# Mutational analysis of a minibinder against a Sebaldella GCN5-related N-acetyltransferase

The starting design is an 89-residue helical minibinder that rests its first two helices against a GCN5-related N-acetyltransferase from Sebaldella.

Target: MEIRELLPSEKERINDIAEYEELIFGDGGIGRWTIMPFVRYGKVYVLLENEEIVSVAEIMRTFDTKDAYIYGFFTKEKFSRKGYGSVLLNFIINEMEKSGIEAVTLTVDPENEKAVNLYLKHGFEKAELLTEEYGENEDRLYMRLELA

Starting design: DEEDEEEFNESAEFYQALMEFFADGFDLPDDEFDELEDRLFDLFMEAQRQRDSEKRKEILEQMLEVAEEFAEKYDGGEEEFEEFLKEFR

A model of the two together, with the target as the first chain:
Amino acid sequence: MEIRELLPSEKERINDIAEYEELIFGDGGIGRWTIMPFVRYGKVYVLLENEEIVSVAEIMRTFDTKDAYIYGFFTKEKFSRKGYGSVLLNFIINEMEKSGIEAVTLTVDPENEKAVNLYLKHGFEKAELLTEEYGENEDRLYMRLELA
Amino acid sequence: DEEDEEEFNESAEFYQALMEFFADGFDLPDDEFDELEDRLFDLFMEAQRQRDSEKRKEILEQMLEVAEEFAEKYDGGEEEFEEFLKEFR
């Protein structure tokens, strides 16, 4: 098991992530035009097993505060319930704290109970319901973890 | 920095390996799997916060004891768990 940040030079792996997200998540996934800015100006973390992508996180940060925002976070379905998501999320939280980030934030579908419960277990709190954040019937739950 | 990465990897790999063992090896009822997951997760987080390597090993031993407790509930579970543990020696 290996967890690391993607580098801009890893173009084939970066493209594979973008293709997977477009296929699986549609408009909610990161696309090929968007992922490279995250790699260069944000952070993209991957968890690998035997060179296979297991879990991915795409992260940006605010300019006006010391917040990190997790744009996307997923574990591939065939690896679900095997602890990979918790391992990657905990790694990210530790890396954000080392970087001087004061809060980790995200939005999630409020009906995605498994994801909400995962974030609650890691100390995230429900902070605000964002009504129609991405349009009609696309409410998002804003969750926040204070790091200190 | 390298010492911090090894500490993260050790407890994280152990937690993940235990979760995978029970996910693949057993058909636990959902409530028992959730209990196992919660107990192992709490110990994993405790191990992540522990800076003393000897105390961290004690926490990893507690994770092992929890896993043994759940494996022992099922016929053949102890034997399967002992076979799993051979991969960590």

Binder helix 1 lies across the target's N-terminal M1 and its K82, G83, Y84 and V87. Helix 2 brings F41, F44 and M45 against the target's S86, V87, N90, K121 and H122. Acidic binder residues form salt bridges with the target's R81, K82 and K121.

All structures and binding changes described here come from computation, not experiment. Each step mutates the parent, the top-ranked design at that point, and is compared with it.

## Step 1: E5L and E20S

E5L with E20S is predicted to leave binding about the same, and neither is kept. In helix 1, L5 only grazes the target's F91, where E5 has no lasting contact. S20 stays against the target's K82 and removes a negative charge near its E49, but binder Q16 loses contact with the target's M1.

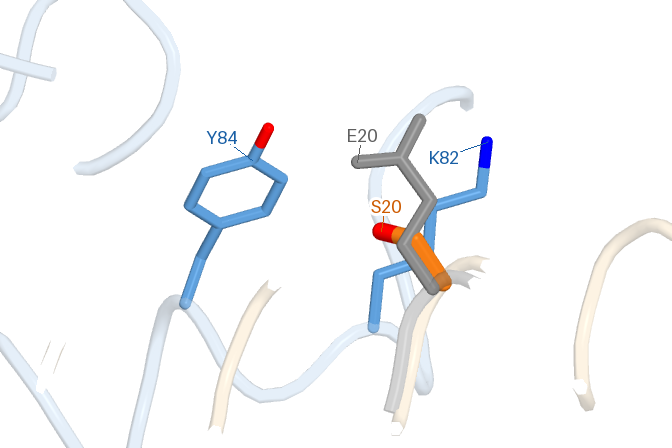
E20S near target K82 and Y84, with the old side chain in gray, the new one in orange and target residues in blue. Throughout, dashed lines are the polar contacts of just the one model drawn; the discussion ignores those that don't recur across predictions.

## Step 2: D4M, E13Q and F41I

Predicted affinity holds steady with D4M, E13Q and F41I, so the parent stands. Position 4 makes no lasting target contact either way, and Q13 meets the target's M1 as E13 does. The smaller I41 keeps the target's K121 but gives up S86 and H122. Binder Y15 and M45 pick up those respective contacts, which may compensate.

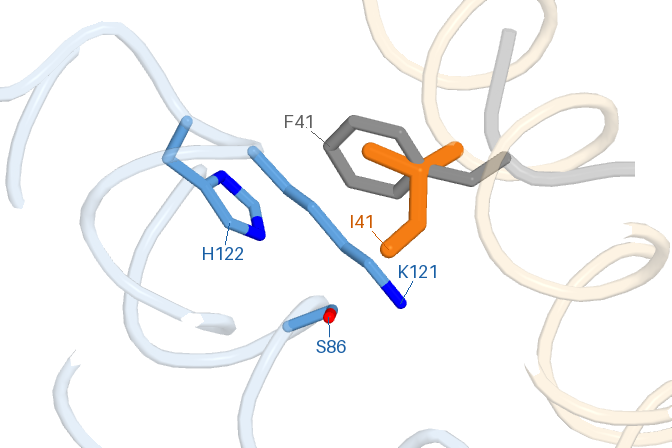
F41I with target S86, K121 and H122.

## Step 3: E20D, A23E and F33E

Together, E20D, A23E and F33E are expected to reduce affinity sharply and are discarded. The variant cannot be placed reliably, so its contacts are unknown. In the parent, E20, A23 and F33 border the target's R81 and K82. Acids might seem to suit that basic loop, but F33E removes a large nonpolar surface lying against R81.

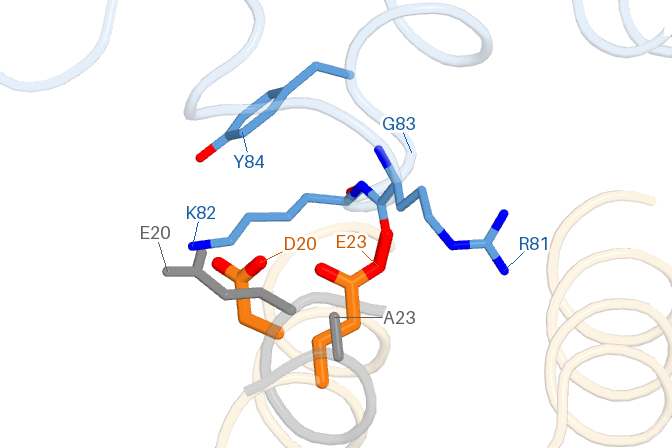
E20D and A23E beside target R81, K82, G83 and Y84.

## Step 4: Y15S, E20V and M45Y

The combination of Y15S, E20V and M45Y is predicted to be very harmful and is dropped. No dependable binding mode emerges. Serine is probably too small to cover the target's G83 and V87 as Y15 does, though the valine facing target K82 or the bulkier tyrosine near target N90 could also contribute.

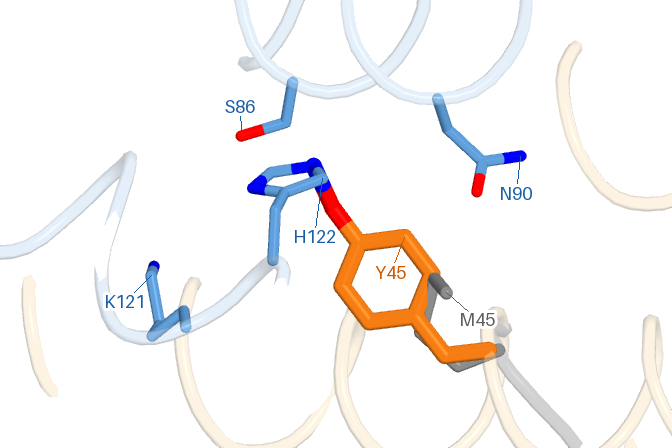
M45Y among target S86, N90, K121 and H122.

## Step 5: Q16P and A23Q

With Q16P and A23Q, predicted affinity falls steeply, and the parent is retained. P16 touches the target's Y84 and V87 but loses the glutamine's contact with M1 and its hydrogen bonds to Y84 and the K82 backbone. Q23 adds hydrogen bonds to the target backbone at S80 and R81. Proline lacks a backbone NH and may distort helix 1, consistent with binder A12 and M19 also losing contacts.

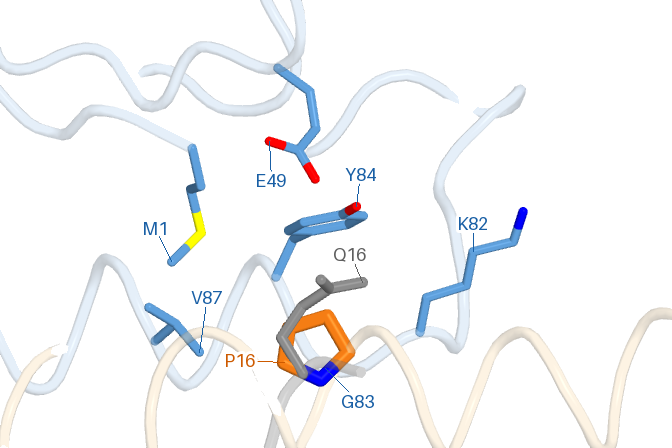
Q16P with target M1, E49, K82, G83, Y84 and V87.

## Step 6: F8Y, N9L and Q16V

F8Y, N9L and Q16V are predicted to strengthen binding, and this variant becomes the parent. Neither F8 nor N9 engages the target consistently. Y8, by contrast, lies against the target's V87 and F91 and hydrogen-bonds to their backbone and to N90, while L9 reaches its M1 and I3. V16 gives up the glutamine's hydrogen bonds but stays against target M1 and Y84.

Nearby, binder E5 gains contact with target F91, and binder A12 and E13 engage M1 more closely. Extending helix 1's coverage of this largely nonpolar patch probably explains the gain, although no single mutation can be credited.

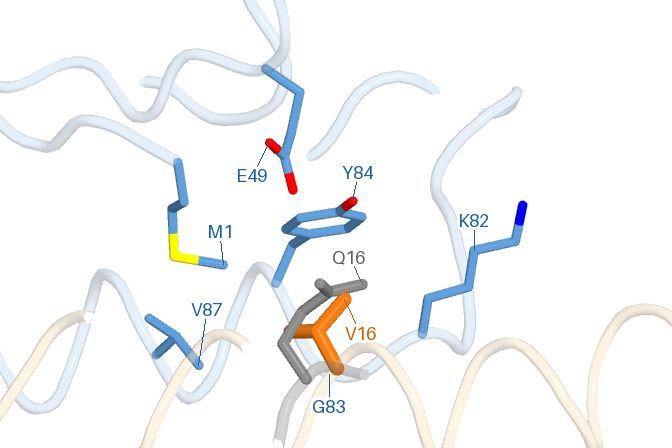
Q16V with target M1, E49, K82, G83, Y84 and V87.

## Step 7: E37Q and F44Y

The helix 2 pair E37Q and F44Y is expected to reduce affinity and is not adopted. Neutral Q37 loses the salt bridge to the target's K121 and only brushes R81 and G83. Y44 keeps the contact with target V87, but binder Y8 loses its side-by-side contact with V87 and its hydrogen bond to N90. Either the lost charge or this disturbance could be responsible.

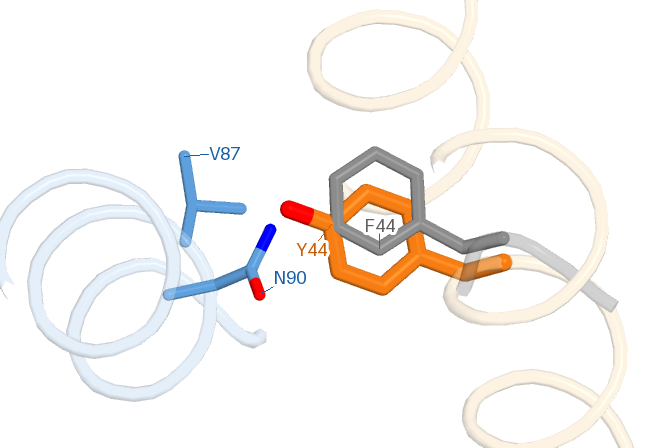
F44Y next to target V87 and N90.

## Step 8: L9M and E20P

L9M and E20P are predicted to weaken binding greatly, leaving the parent in place. M9 retains the target's M1 and I3 and adds E2. P20 still touches target K82 but cannot form the salt bridge that E20 makes in this parent. A proline inside helix 1 is again a plausible cause, and binder E5 and A12 lose their contacts with target F91 and M1, respectively.

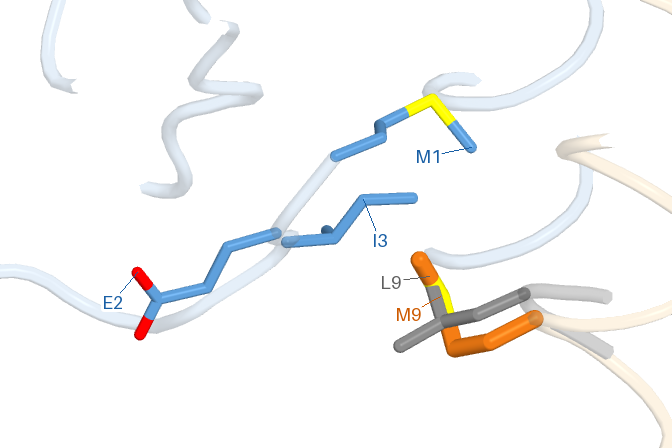
L9M against target M1, E2 and I3.

## Step 9: Y15E and F41L

Predicted affinity falls with Y15E and F41L, and both are set aside. E15 merely skims the target's G83 and V87, which the tyrosine ring covers. L41 keeps target S86 and K121 but loses H122, while binder D42 replaces E37 as the salt-bridge partner of K121. Since a smaller residue at 41 is tolerated in step 2, losing Y15 is the likelier cause.

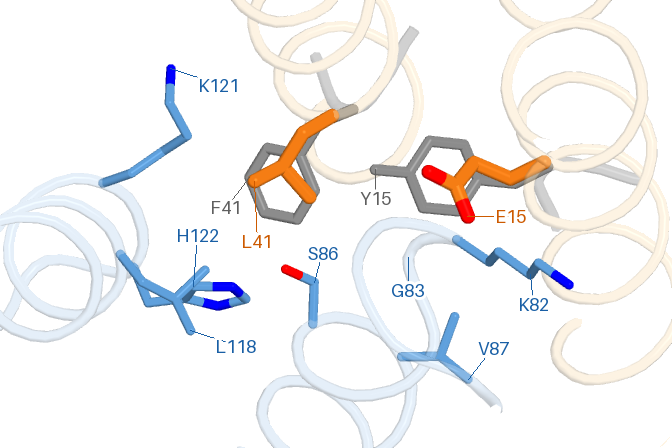
F41L and Y15E with target K82, G83, S86, V87, L118, K121 and H122.

## Step 10: A12V, D30T and E37N

A12V, D30T and E37N are expected to reduce affinity severely and are rejected. The variant's position on the target is uncertain. In the parent, A12 sits against target M1 and V87, where a branched side chain may not fit. The other mutations remove the acids that pair with target R81 and K121.

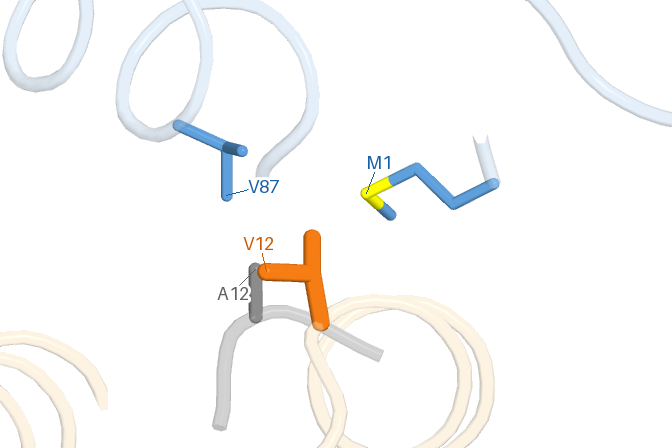
A12V with target M1 and V87, the variant laid onto the parent's pose.

## Step 11: Y8V, V16D and M19N

Introducing Y8V, V16D and M19N is predicted to be highly harmful, so the parent stays. No reliable complex is obtained. Valine lacks the reach and hydroxyl of Y8, aspartate would put a charge against the target's M1 and Y84, and asparagine offers less nonpolar surface to its K82. Any of these could undermine helix 1's hold.

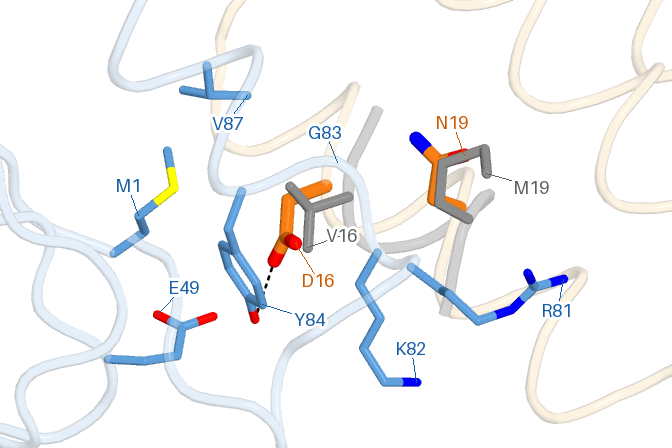
V16D and M19N with target M1, E49, R81, K82, G83, Y84 and V87.

## Step 12: E5L, Y15R and A23V

E5L, Y15R and A23V bring a large fall in predicted affinity and are not carried forward. The binder shifts on the target. L5 loses target F91, R15 makes only glancing contact with S86 and V87, and V23 leaves K82. Binder Y8 also loses its hold on target V87 and N90. Arginine may be a poor substitute for the flat ring at 15, and the target's nearby basic residues could repel it.

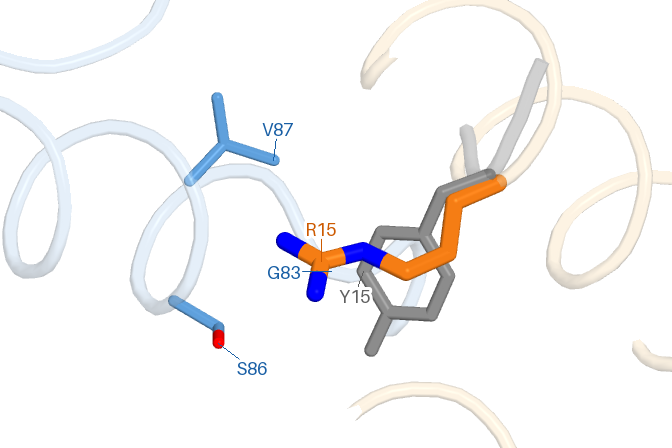
Y15R near target G83, S86 and V87.

## Step 13: A12W, E13W and M19Q

The set A12W, E13W and M19Q is predicted to weaken binding markedly and is abandoned. It yields no trustworthy placement. In the parent, A12 and E13 both meet the target's M1, with E13 hydrogen-bonding to its backbone. Adjacent tryptophans probably overfill this space, and Q19 makes the surface facing target K82 more polar.

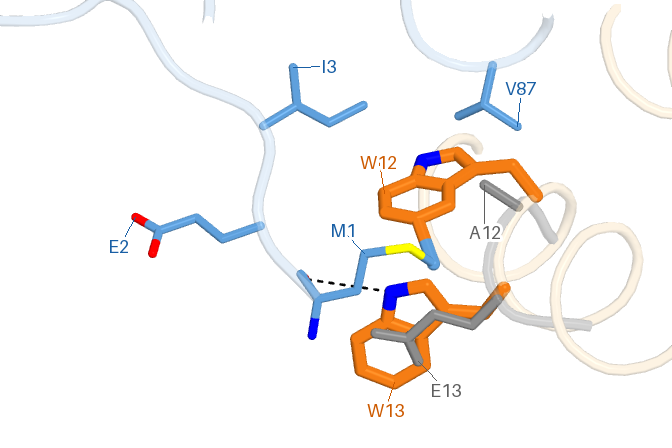
A12W and E13W with target M1, E2, I3 and V87.

## Step 14: E20S and Q48T

E20S with Q48T is expected to enhance affinity, giving a new parent. S20 stays against the target's K82 without the salt bridge, and T48, like Q48, only grazes its N90. Binder Y8 loses some contact with target V87. These contacts do not explain the gain. E20S also appears in the neutral step 1, but with a different parent and partner mutation, so its own effect remains unresolved.

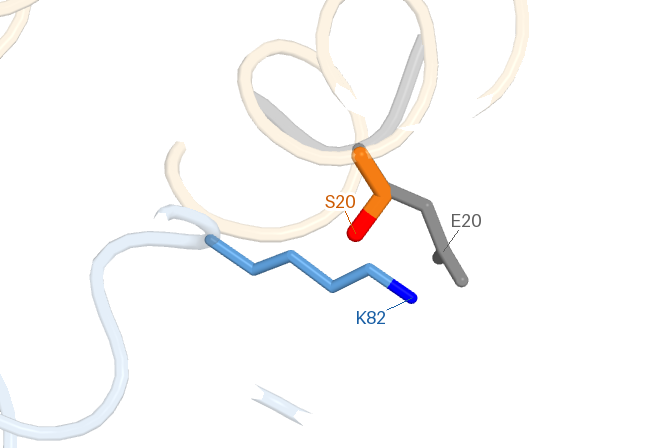
E20S beside target K82.

## Step 15: A12V and F41Y

Predicted affinity drops substantially with A12V and F41Y, and neither is retained. Y41 gains a hydrogen bond to the target's H122 but loses K121. V12 still touches target M1 and V87, yet binder Y8 and E13 lose their hydrogen bonds to the backbone of V87 and M1, and L9 loses target I3. This pattern suggests that valine props helix 1 away from the surface, in keeping with steps 10 and 13.

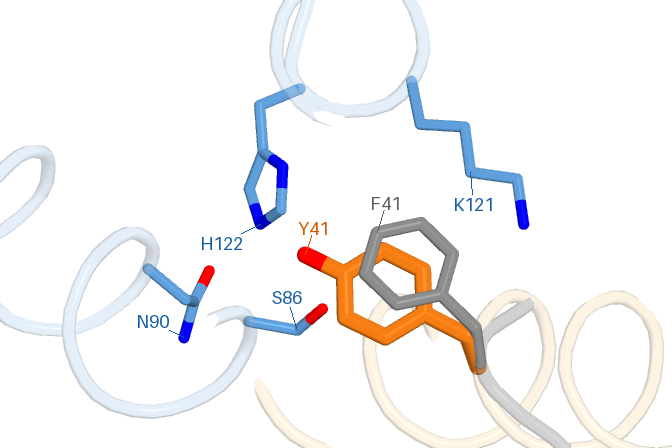
F41Y with target S86, N90, K121 and H122.

## Step 16: D24E and K57R

D24E and K57R are predicted to be harmless but bring no advantage, so the parent is unchanged. The longer E24 preserves the salt bridge to the target's K82 and lies along that side chain, while binder A23 loses contact with it. Position 57, in helix 3, stays clear of the target.

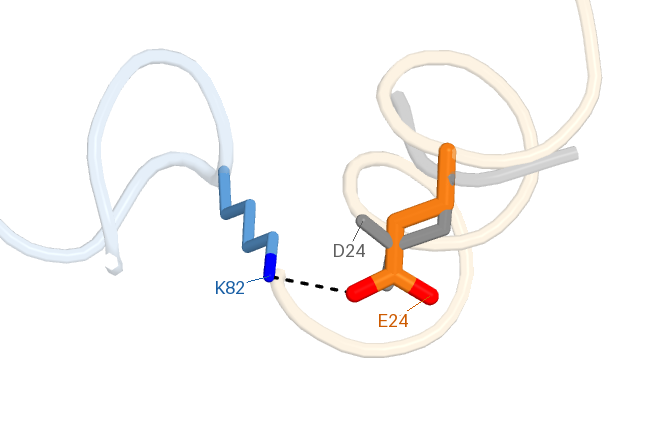
D24E with target K82.

## Final design

The best design overall comes from step 14 and carries F8Y, N9L, Q16V, E20S and Q48T. Its predicted binding is far stronger than that of the starting design, and its interface is modelled with confidence.

Final design: DEEDEEEYLESAEFYVALMSFFADGFDLPDDEFDELEDRLFDLFMEATRQRDSEKRKEILEQMLEVAEEFAEKYDGGEEEFEEFLKEFR

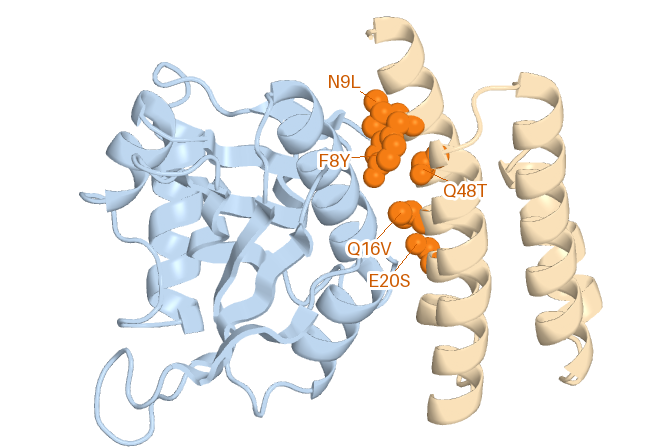
The final complex, with the target in pale blue, the binder in pale orange and side chains that differ from the start as orange spheres.

## What the target wants from a binder

The predictions favor a helix fitted closely to the target's M1, I3, Y84, V87 and F91. On the binder, that means a hydrogen-bonding aromatic such as tyrosine at 8, nonpolar residues such as leucine at 9 and valine at 16, a small alanine at 12, and tyrosine at 15 over target G83 and V87. Helix 2 adds nonpolar support from F33, F41, F44 and M45, with some latitude at 41.

At the edges, the favored design pairs acids with target bases: aspartate or glutamate at 24 with K82, and D38 with K121. Both variants that neutralize binder E37 have lower predicted affinity, whereas position 20 can do without its acid and take serine.

The predictions argue against proline within helix 1, anything larger than alanine at 12, and small or charged replacements for Y15. Because every step combines mutations, these preferences are inferences from recurring patterns and modelled contacts.